# Substitutions in a nanobody designed against pullulanase

The target is pullulanase from Bacillales, possibly a single domain of it.

Target sequence: MEITGHLIEEIIDPTGILEGQRYEFLLDIEVPEDDELYSEDGLSLRVLFYKDEKGSKILNYHFFFSDEKALDFALDEEEEKMVESYCRMNLPA

Starting nanobody, numbered sequentially along the chain: QWQLVESGGGLVQAGGSLRLSCTASGFTFSNFIMGWYRQTAGNEREWVAWISSSGRTKYADSVKGRFTISRDNAKNTVYLQMNSLKPEDTAVYYCAALDELMLSVRPEFYWGQGTPVTVSS

Modelled complex:
Amino acid sequence: MEITGHLIEEIIDPTGILEGQRYEFLLDIEVPEDDELYSEDGLSLRVLFYKDEKGSKILNYHFFFSDEKALDFALDEEEEKMVESYCRMNLPA
Amino acid sequence: QWQLVESGGGLVQAGGSLRLSCTASGFTFSNFIMGWYRQTAGNEREWVAWISSSGRTKYADSVKGRFTISRDNAKNTVYLQMNSLKPEDTAVYYCAALDELMLSVRPEFYWGQGTPVTVSS
Repeated sequence: MEITGHLIEEIIDPTGILEGQRYEFLLDIEVPEDDELYSEDGLSLRVLFYKDEKGSKILNYHFFFSDEKALDFALDEEEEKMVESYCRMNLPA
Repeated sequence: QWQLVESGGGLVQAGGSLRLSCTASGFTFSNFIMGWYRQTAGNEREWVAWISSSGRTKYADSVKGRFTISRDNAKNTVYLQMNSLKPEDTAVYYCAALDELMLSVRPEFYWGQGTPVTVSS
């Protein structure tokens, strides 16, 4: 699994009650053609990413294809660490 | 299928108290911000209070000091304790929920069916 690009947007809390900053990452994902998640239309990962003064972490994620329906697949431990590191490195300054 | 069911509404005299409940099912209640809105005929819904998954609270200025929001995660229930009620508190009260883990640039609120409250003078 390889991350080949992304879009990022800050999510504004509509309630005003949540602490920290939240970002929506849309990651472009490449997998081998023999992978169950392979699609000619491309694979994406939506990540809800959290940041505060103490650190940052993934809050939630899901895979999707061009139709944007959430797929019922999970990241393994190594993949989750890779995604978390990627999102952390690409936060705005 | 998810569901939010309000209860506890009714008729009460001004200066009195009332406790509303909203019981949730079909989603992981502990991950949600819960809240209350109210609506009078011909008007938009007015925000009343929010309580976060961690228990932080926020109130509209018109109800501060009189209303208290609380939650019981074991019962999947959010409460609104309404004290020192006034005739202007008369409205249909709606339970609202927002999933903290599914926040997006276009957040979706979950709504109950409403429970009517009438405060007579």

All structures and outcomes described here are computed predictions, unverified by experiment.

## Ser52Trp

Benchmarked against the template (the best design so far, here the starting nanobody), the Ser52Trp mutant ranks far lower for predicted binding. Ser52, in the binder's CDR2, lies against target Ile17, whereas the mutant cannot be placed reliably on the target. The large indole probably does not fit where serine does.

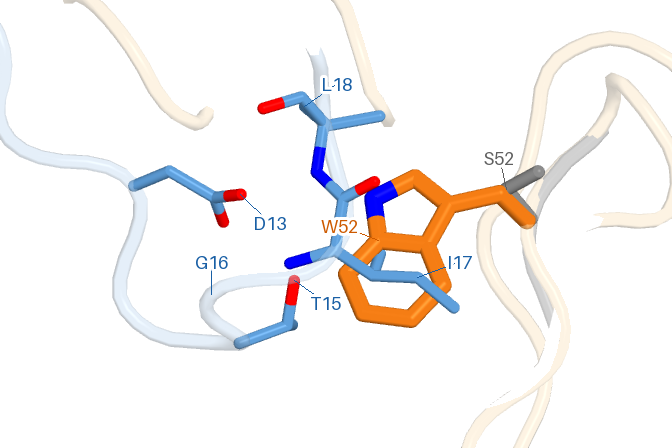
Ser52Trp laid onto the template's pose, with the old side chain in gray, the new one in orange and target residues, including Thr15, Ile17 and Leu18, in blue. Dashes in these pictures mark polar contacts in a single prediction; the text counts only contacts that most of the models share.

## Glu100Trp and Ser104Phe

The predicted effect of Glu100Trp with Ser104Phe, both in CDR3, is a much looser hold on the target. In the template, Glu100 rests on target Leu18, and Ser104 grazes target Ile11, Glu24 and Arg46. With both aromatic side chains present, no dependable binding mode emerges, and the loss cannot be assigned to either one.

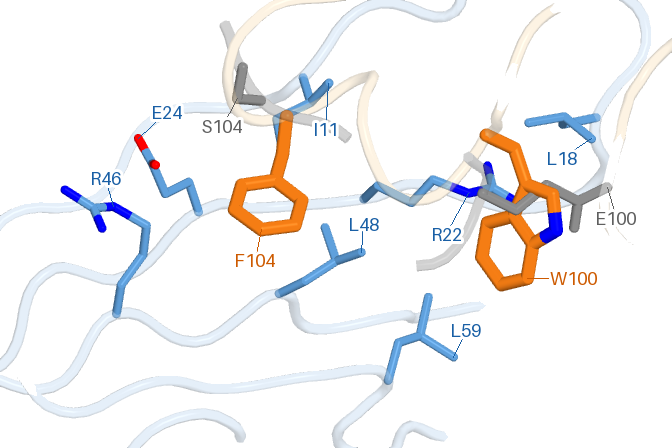
Glu100Trp and Ser104Phe, with target residues including Ile11, Leu18, Glu24 and Arg46.

## Leu101Gly and Ser104Thr

If the binder acquires Leu101Gly and Ser104Thr, the complex is expected to be less stable. Gly101 keeps the backbone hydrogen bond to target Asn60, Thr104 engages the target as little as serine does, and binder Met102 gains packing against Asn60. These contacts do not explain the decline, although glycine may make CDR3 more flexible and costlier to order.

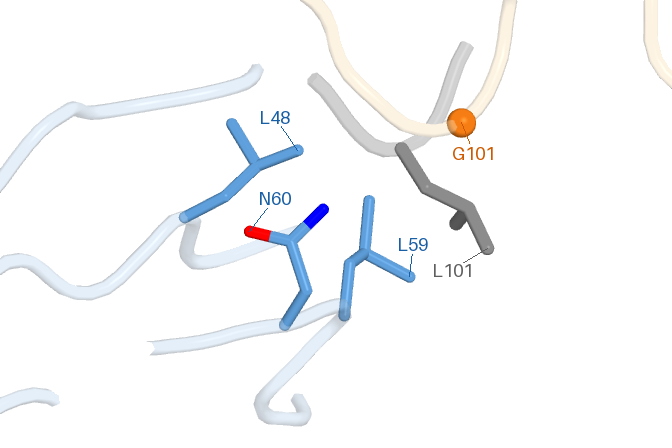
Leu101Gly, with target Leu48, Leu59 and Asn60.

## Lys58Arg and Glu100Asp

The form carrying Lys58Arg and Glu100Asp is predicted to perform worse than the template. In CDR2, Arg58 keeps lysine's contact with target Ile17, adds one with Gly16 and forms a hydrogen bond to the Thr15 backbone. In CDR3, the shorter Asp100 only skims target Leu18 and Leu48. Lost packing on Leu18 is a plausible cause, though this mutant alone cannot separate the two substitutions.

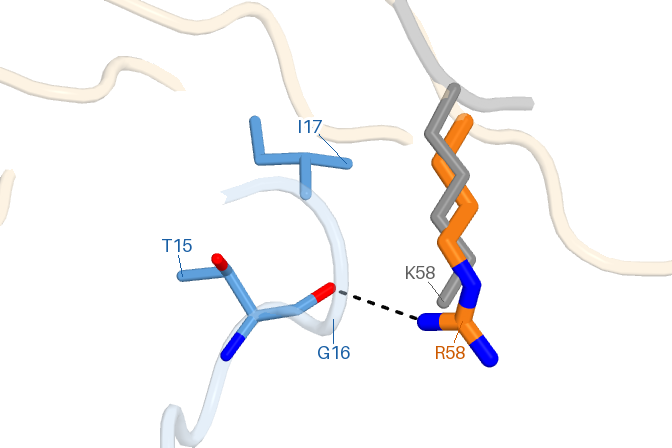
Lys58Arg, with target Thr15, Gly16 and Ile17.

## Leu101Arg and Ser104Leu

Under Leu101Arg and Ser104Leu, predicted affinity falls sharply. The template's Leu101 bonds through its backbone to target Asn60, and its Ser104 makes only marginal contact. The mutant has no well-defined position on the target, so contacts cannot show whether the new charge, the added bulk or both are responsible.

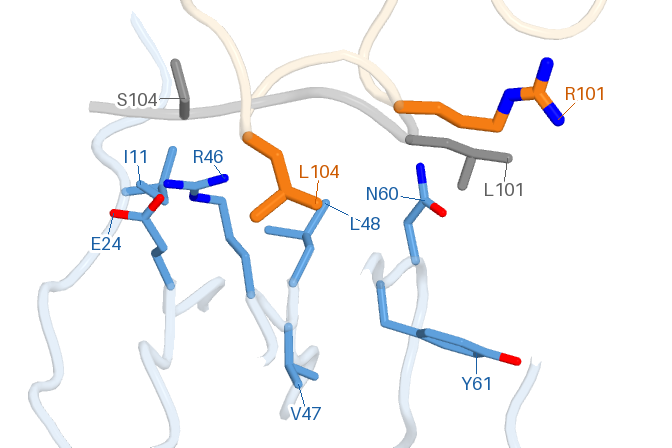
Leu101Arg and Ser104Leu, with target residues including Ile11, Arg46, Leu48 and Asn60.

## Lys58Arg

Compared with the template, the single Lys58Arg mutant ranks about equally for predicted binding and is not retained. It trades packing against target Ile17 for a hydrogen bond to the target Thr15 backbone, apparently an even exchange. This points to Glu100Asp as the likely liability in the earlier pair.

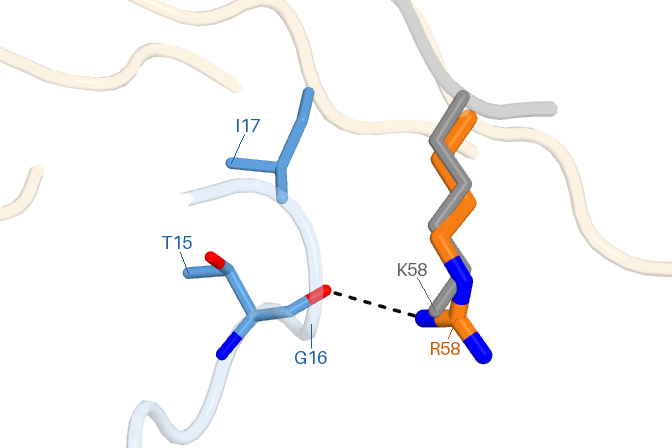
Lys58Arg beside target Thr15, Gly16 and Ile17.

## Arg106Tyr and Pro107Ser

The CDR3 substitutions Arg106Tyr and Pro107Ser leave the modelled hold neither appreciably tighter nor looser. Binder position 106 makes no consistent target contact with either side chain. Ser107 gives up proline's packing against target Pro14, which suggests that this proline pairing contributes little. The template is unchanged.

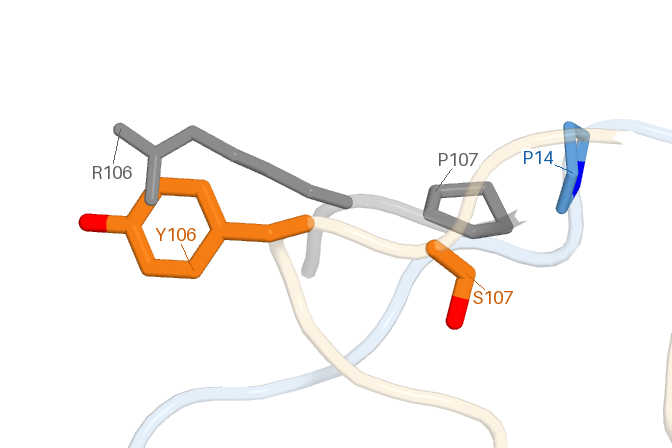
Arg106Tyr and Pro107Ser, with target Pro14.

## Leu98Ile and Pro107Thr

With Leu98Ile and Pro107Thr, the complex is expected to be about as stable as before. Both original CDR3 residues sit against target Pro14, and both replacements only brush it, with Ile98 also skimming target Thr15. Looser packing at these two positions appears tolerable, but neither substitution is kept.

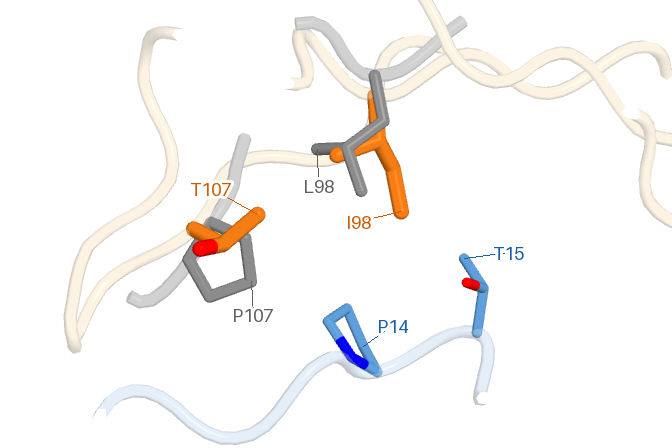
Leu98Ile and Pro107Thr, with target Pro14 and Thr15.

## Met102Glu

The Met102Glu form is predicted to bind better than the template and replaces it. Met102, in CDR3, makes only glancing contact with target Arg46, Leu48 and Asn60. Glutamate forms hydrogen bonds to target Asn60 and His62 and also packs against the histidine. Its carboxylate, a far better hydrogen-bond acceptor than methionine's sulfur, probably suits these polar strand residues.

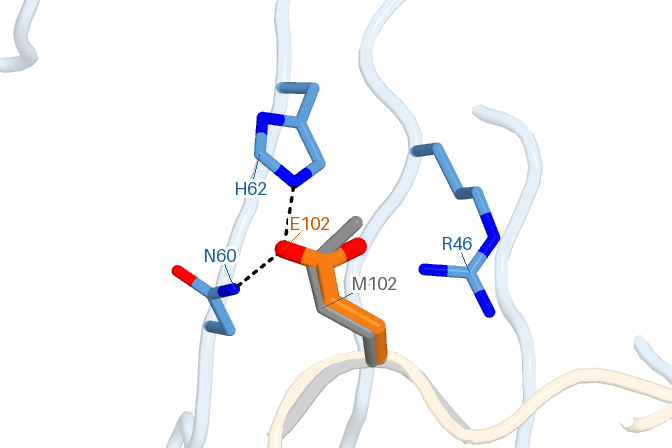
Met102Glu, with target Arg46, Asn60 and His62.

## Ser104Trp

Under Ser104Trp, predicted affinity rises, and the substitution joins Glu102 in the template. Where serine hardly reaches the target, tryptophan lies against target Glu24, Arg46, Val47, Leu48 and His62. The broad indole probably covers strand surface that serine leaves exposed.

The surrounding loop also adjusts. Binder Val105 gains a backbone hydrogen bond to target Glu24, and binder Leu103 exchanges target Leu48 for Pro14. Binder Leu98 and Pro107 lose their packing on that proline.

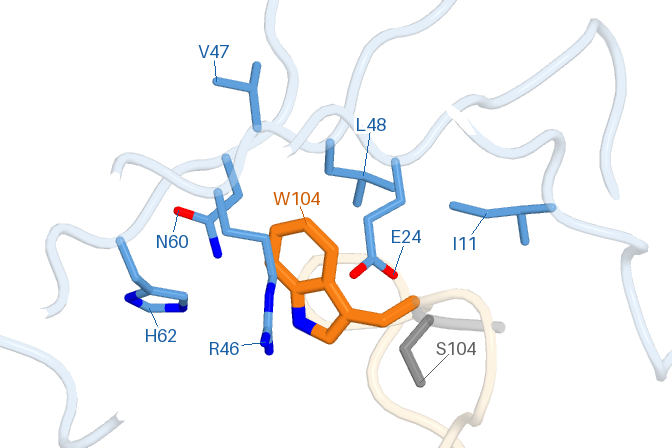
Ser104Trp, with target residues including Glu24, Arg46, Val47, Leu48 and His62.

## Trp104Leu

Set against the new template, the Trp104Leu mutant ranks far lower for predicted binding. Leucine loses the indole's strand contacts and merely grazes target Ile11. Binder Leu98 and Pro107 return to target Pro14, while Leu103 leaves it, Lys58 leaves target Ile17 and Val105 loses its bond to target Glu24. Hydrophobicity alone seems insufficient at position 104.

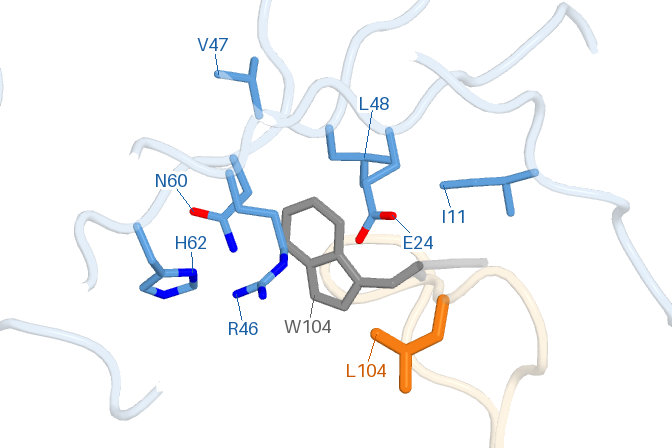
Trp104Leu, with target residues including Ile11, Glu24, Arg46 and His62.

## Val105Glu

Changing CDR3 Val105 to glutamate has little effect on the modelled hold, and the template stands. Valine packs against target Glu9 and Glu24 and bonds to the latter through its backbone. Glu105 loses these contacts and brings a like charge near Glu9, while binder Leu103 leaves target Pro14. These apparently unfavorable changes do not explain the neutral result.

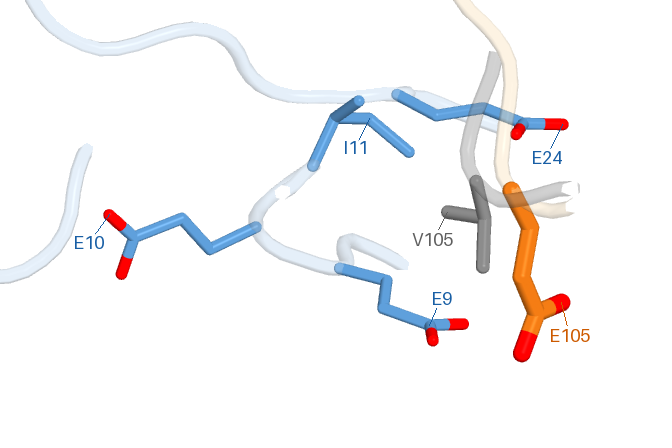
Val105Glu, with target Glu9, Glu10, Ile11 and Glu24.

## Ile33Thr and Pro107Tyr

If the binder acquires Ile33Thr and Pro107Tyr, the complex is expected to be more stable, and both are carried forward. In CDR1, Thr33 keeps isoleucine's contact with target Thr15 but loses Ile17 and Leu18. In CDR3, Tyr107 packs against target Pro14, which Pro107 scarcely reaches in the preceding template. Binder Leu98 also gains packing on Pro14, and binder Leu103 on target Ile11. Aromatic rings often stack well on proline, which may account for the gain, but neither substitution is tested alone.

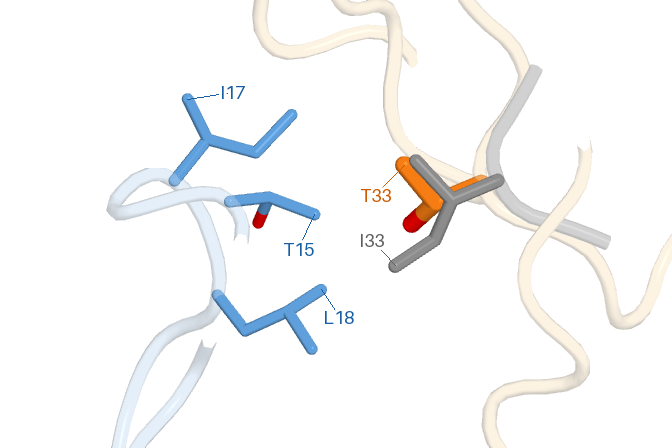
Ile33Thr, with target Thr15, Ile17 and Leu18.

## Lys58Glu

The Lys58Glu form is predicted to perform on a par with the template and is not adopted. Both side chains lie against target Ile17, presumably through their methylene groups. Together with the neutral arginine mutant, this suggests that charge matters little at binder position 58.

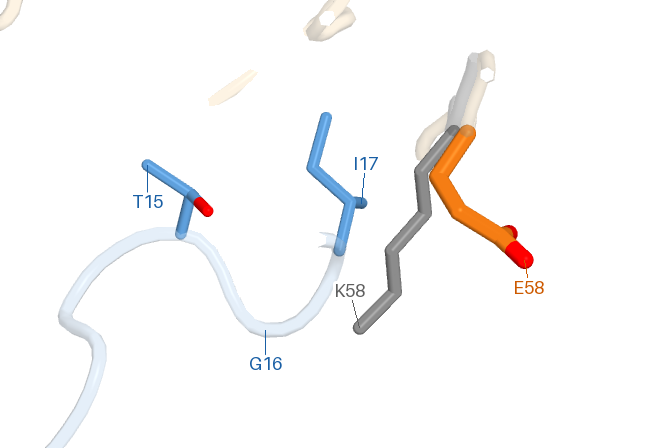
Lys58Glu, with target Thr15, Gly16 and Ile17.

## Trp104Leu revisited

Under Trp104Leu, now in the template bearing Thr33 and Tyr107, predicted affinity again drops steeply. Leucine packs against target Ile11 this time, but loses Glu24, Arg46, Val47, Leu48 and His62. Binder Thr33 and Leu103 lose their packing on target Thr15 and Pro14, respectively, and binder Val105 loses its bond to Glu24. In both backgrounds, the reach and flat face of the indole appear important.

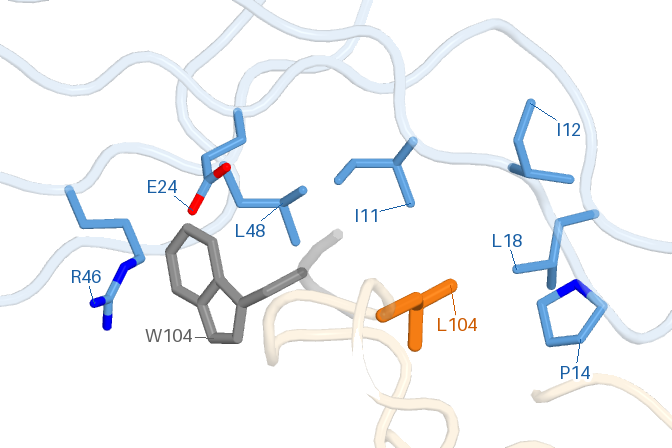
Trp104Leu, with target residues including Ile11, Pro14, Glu24, Arg46 and Leu48.

## Phe109Ser

Relative to the template, the Phe109Ser mutant ranks far lower for predicted binding. Phe109, late in CDR3, rests against target Pro14, whereas serine makes no lasting target contact. The ring probably shields the proline from water and may also support the shape of CDR3.

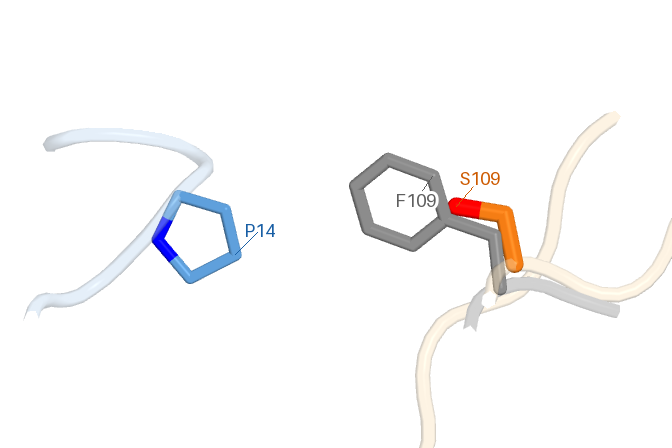
Phe109Ser, with target Pro14.

## Val105Ile

Val105Ile leaves the computed hold essentially unchanged, so valine stays. Isoleucine preserves the packing on target Glu9 and Glu24 and the backbone bond to Glu24, and it also reaches target Ile11. Binder Glu102 meanwhile loses its packing on target His62, which may offset the added contact.

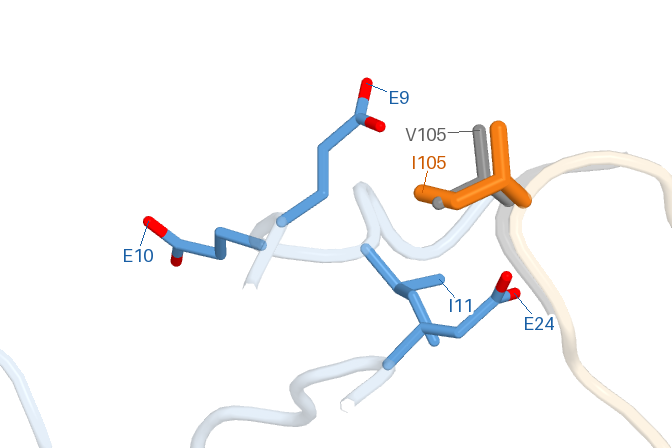
Val105Ile, with target Glu9, Glu10, Ile11 and Glu24.

## Arg56Lys

With Arg56Lys in CDR2, the complex is expected to remain about as stable, and the template is kept. Arginine forms a hydrogen bond to the target Ile17 backbone and meets target Glu19 through packing and a salt bridge. Lysine only packs against Ile17, so those polar interactions seem to add little net benefit, perhaps because water competes for them.

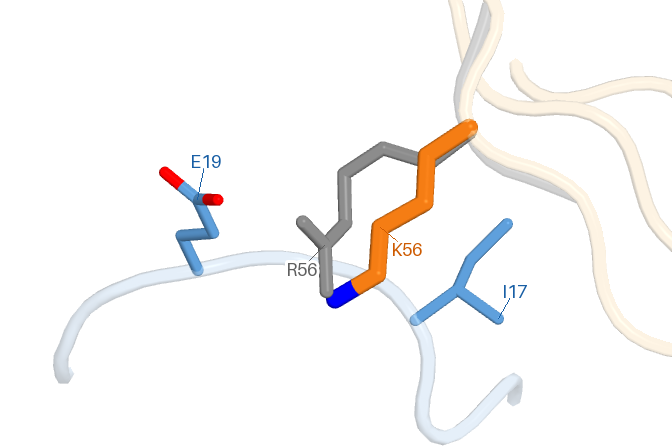
Arg56Lys, with target Ile17 and Glu19.

## Arg56Ile and Phe109Arg

The form carrying Arg56Ile and Phe109Arg is predicted to perform far worse than the template. Ile56 still touches target Glu19 but loses the salt bridge and the bond to Ile17, and Arg109 only brushes target Pro14. Binder Thr33 also loses target Thr15, and binder Glu102 loses its hydrogen bond and packing with target His62. Given the Phe109Ser result, removal of the ring is a likely cause, although Ile56 may contribute.

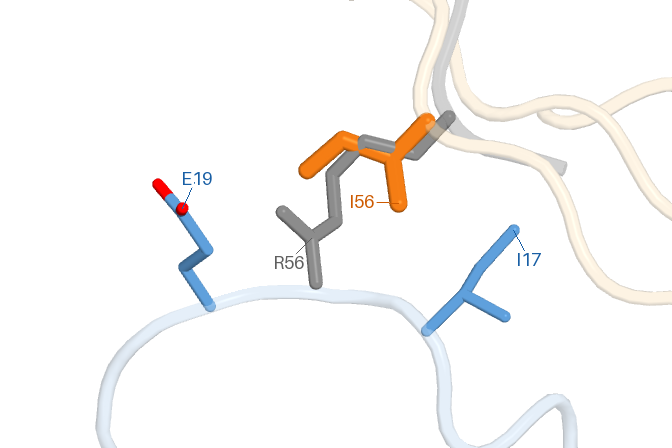
Arg56Ile, with target Ile17 and Glu19.

## The resulting design

The best design overall carries Ile33Thr, Met102Glu, Ser104Trp and Pro107Tyr. It ranks far above the starting nanobody for predicted binding, and its interface is modelled with confidence.

Final sequence: QWQLVESGGGLVQAGGSLRLSCTASGFTFSNFTMGWYRQTAGNEREWVAWISSSGRTKYADSVKGRFTISRDNAKNTVYLQMNSLKPEDTAVYYCAALDELELWVRYEFYWGQGTPVTVSS

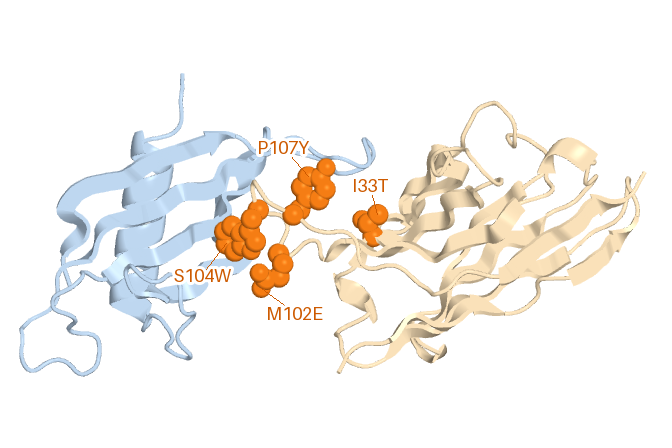
The whole final complex, with the target in pale blue, the binder in pale orange and side chains that differ from the start as orange spheres.

## What the target wants from a binder

The predictions favor a CDR3 that engages both the target's strands and its Pro14 loop. On the strands, they favor tryptophan at binder position 104, covering target Glu24, Arg46, Val47, Leu48 and His62, and glutamate at 102, bonding to target Asn60 and His62. Around target Pro14, they favor an aromatic ring at 109 and tyrosine at 107, the latter supported only in combination with Thr33.

Along target Ile17 and Leu18, the predictions favor a small side chain at binder position 52 and the reach of glutamate at 100. Binder positions 58 and 105 tolerate changes in charge, and 56 accepts lysine, all without predicted gain.

The substitutions to avoid are tryptophan at 52, leucine at 104, loss of the ring at 109 and probably aspartate at 100. Leu101 is best retained as a precaution, since its replacements are tested only in pairs, both with weaker predicted binding.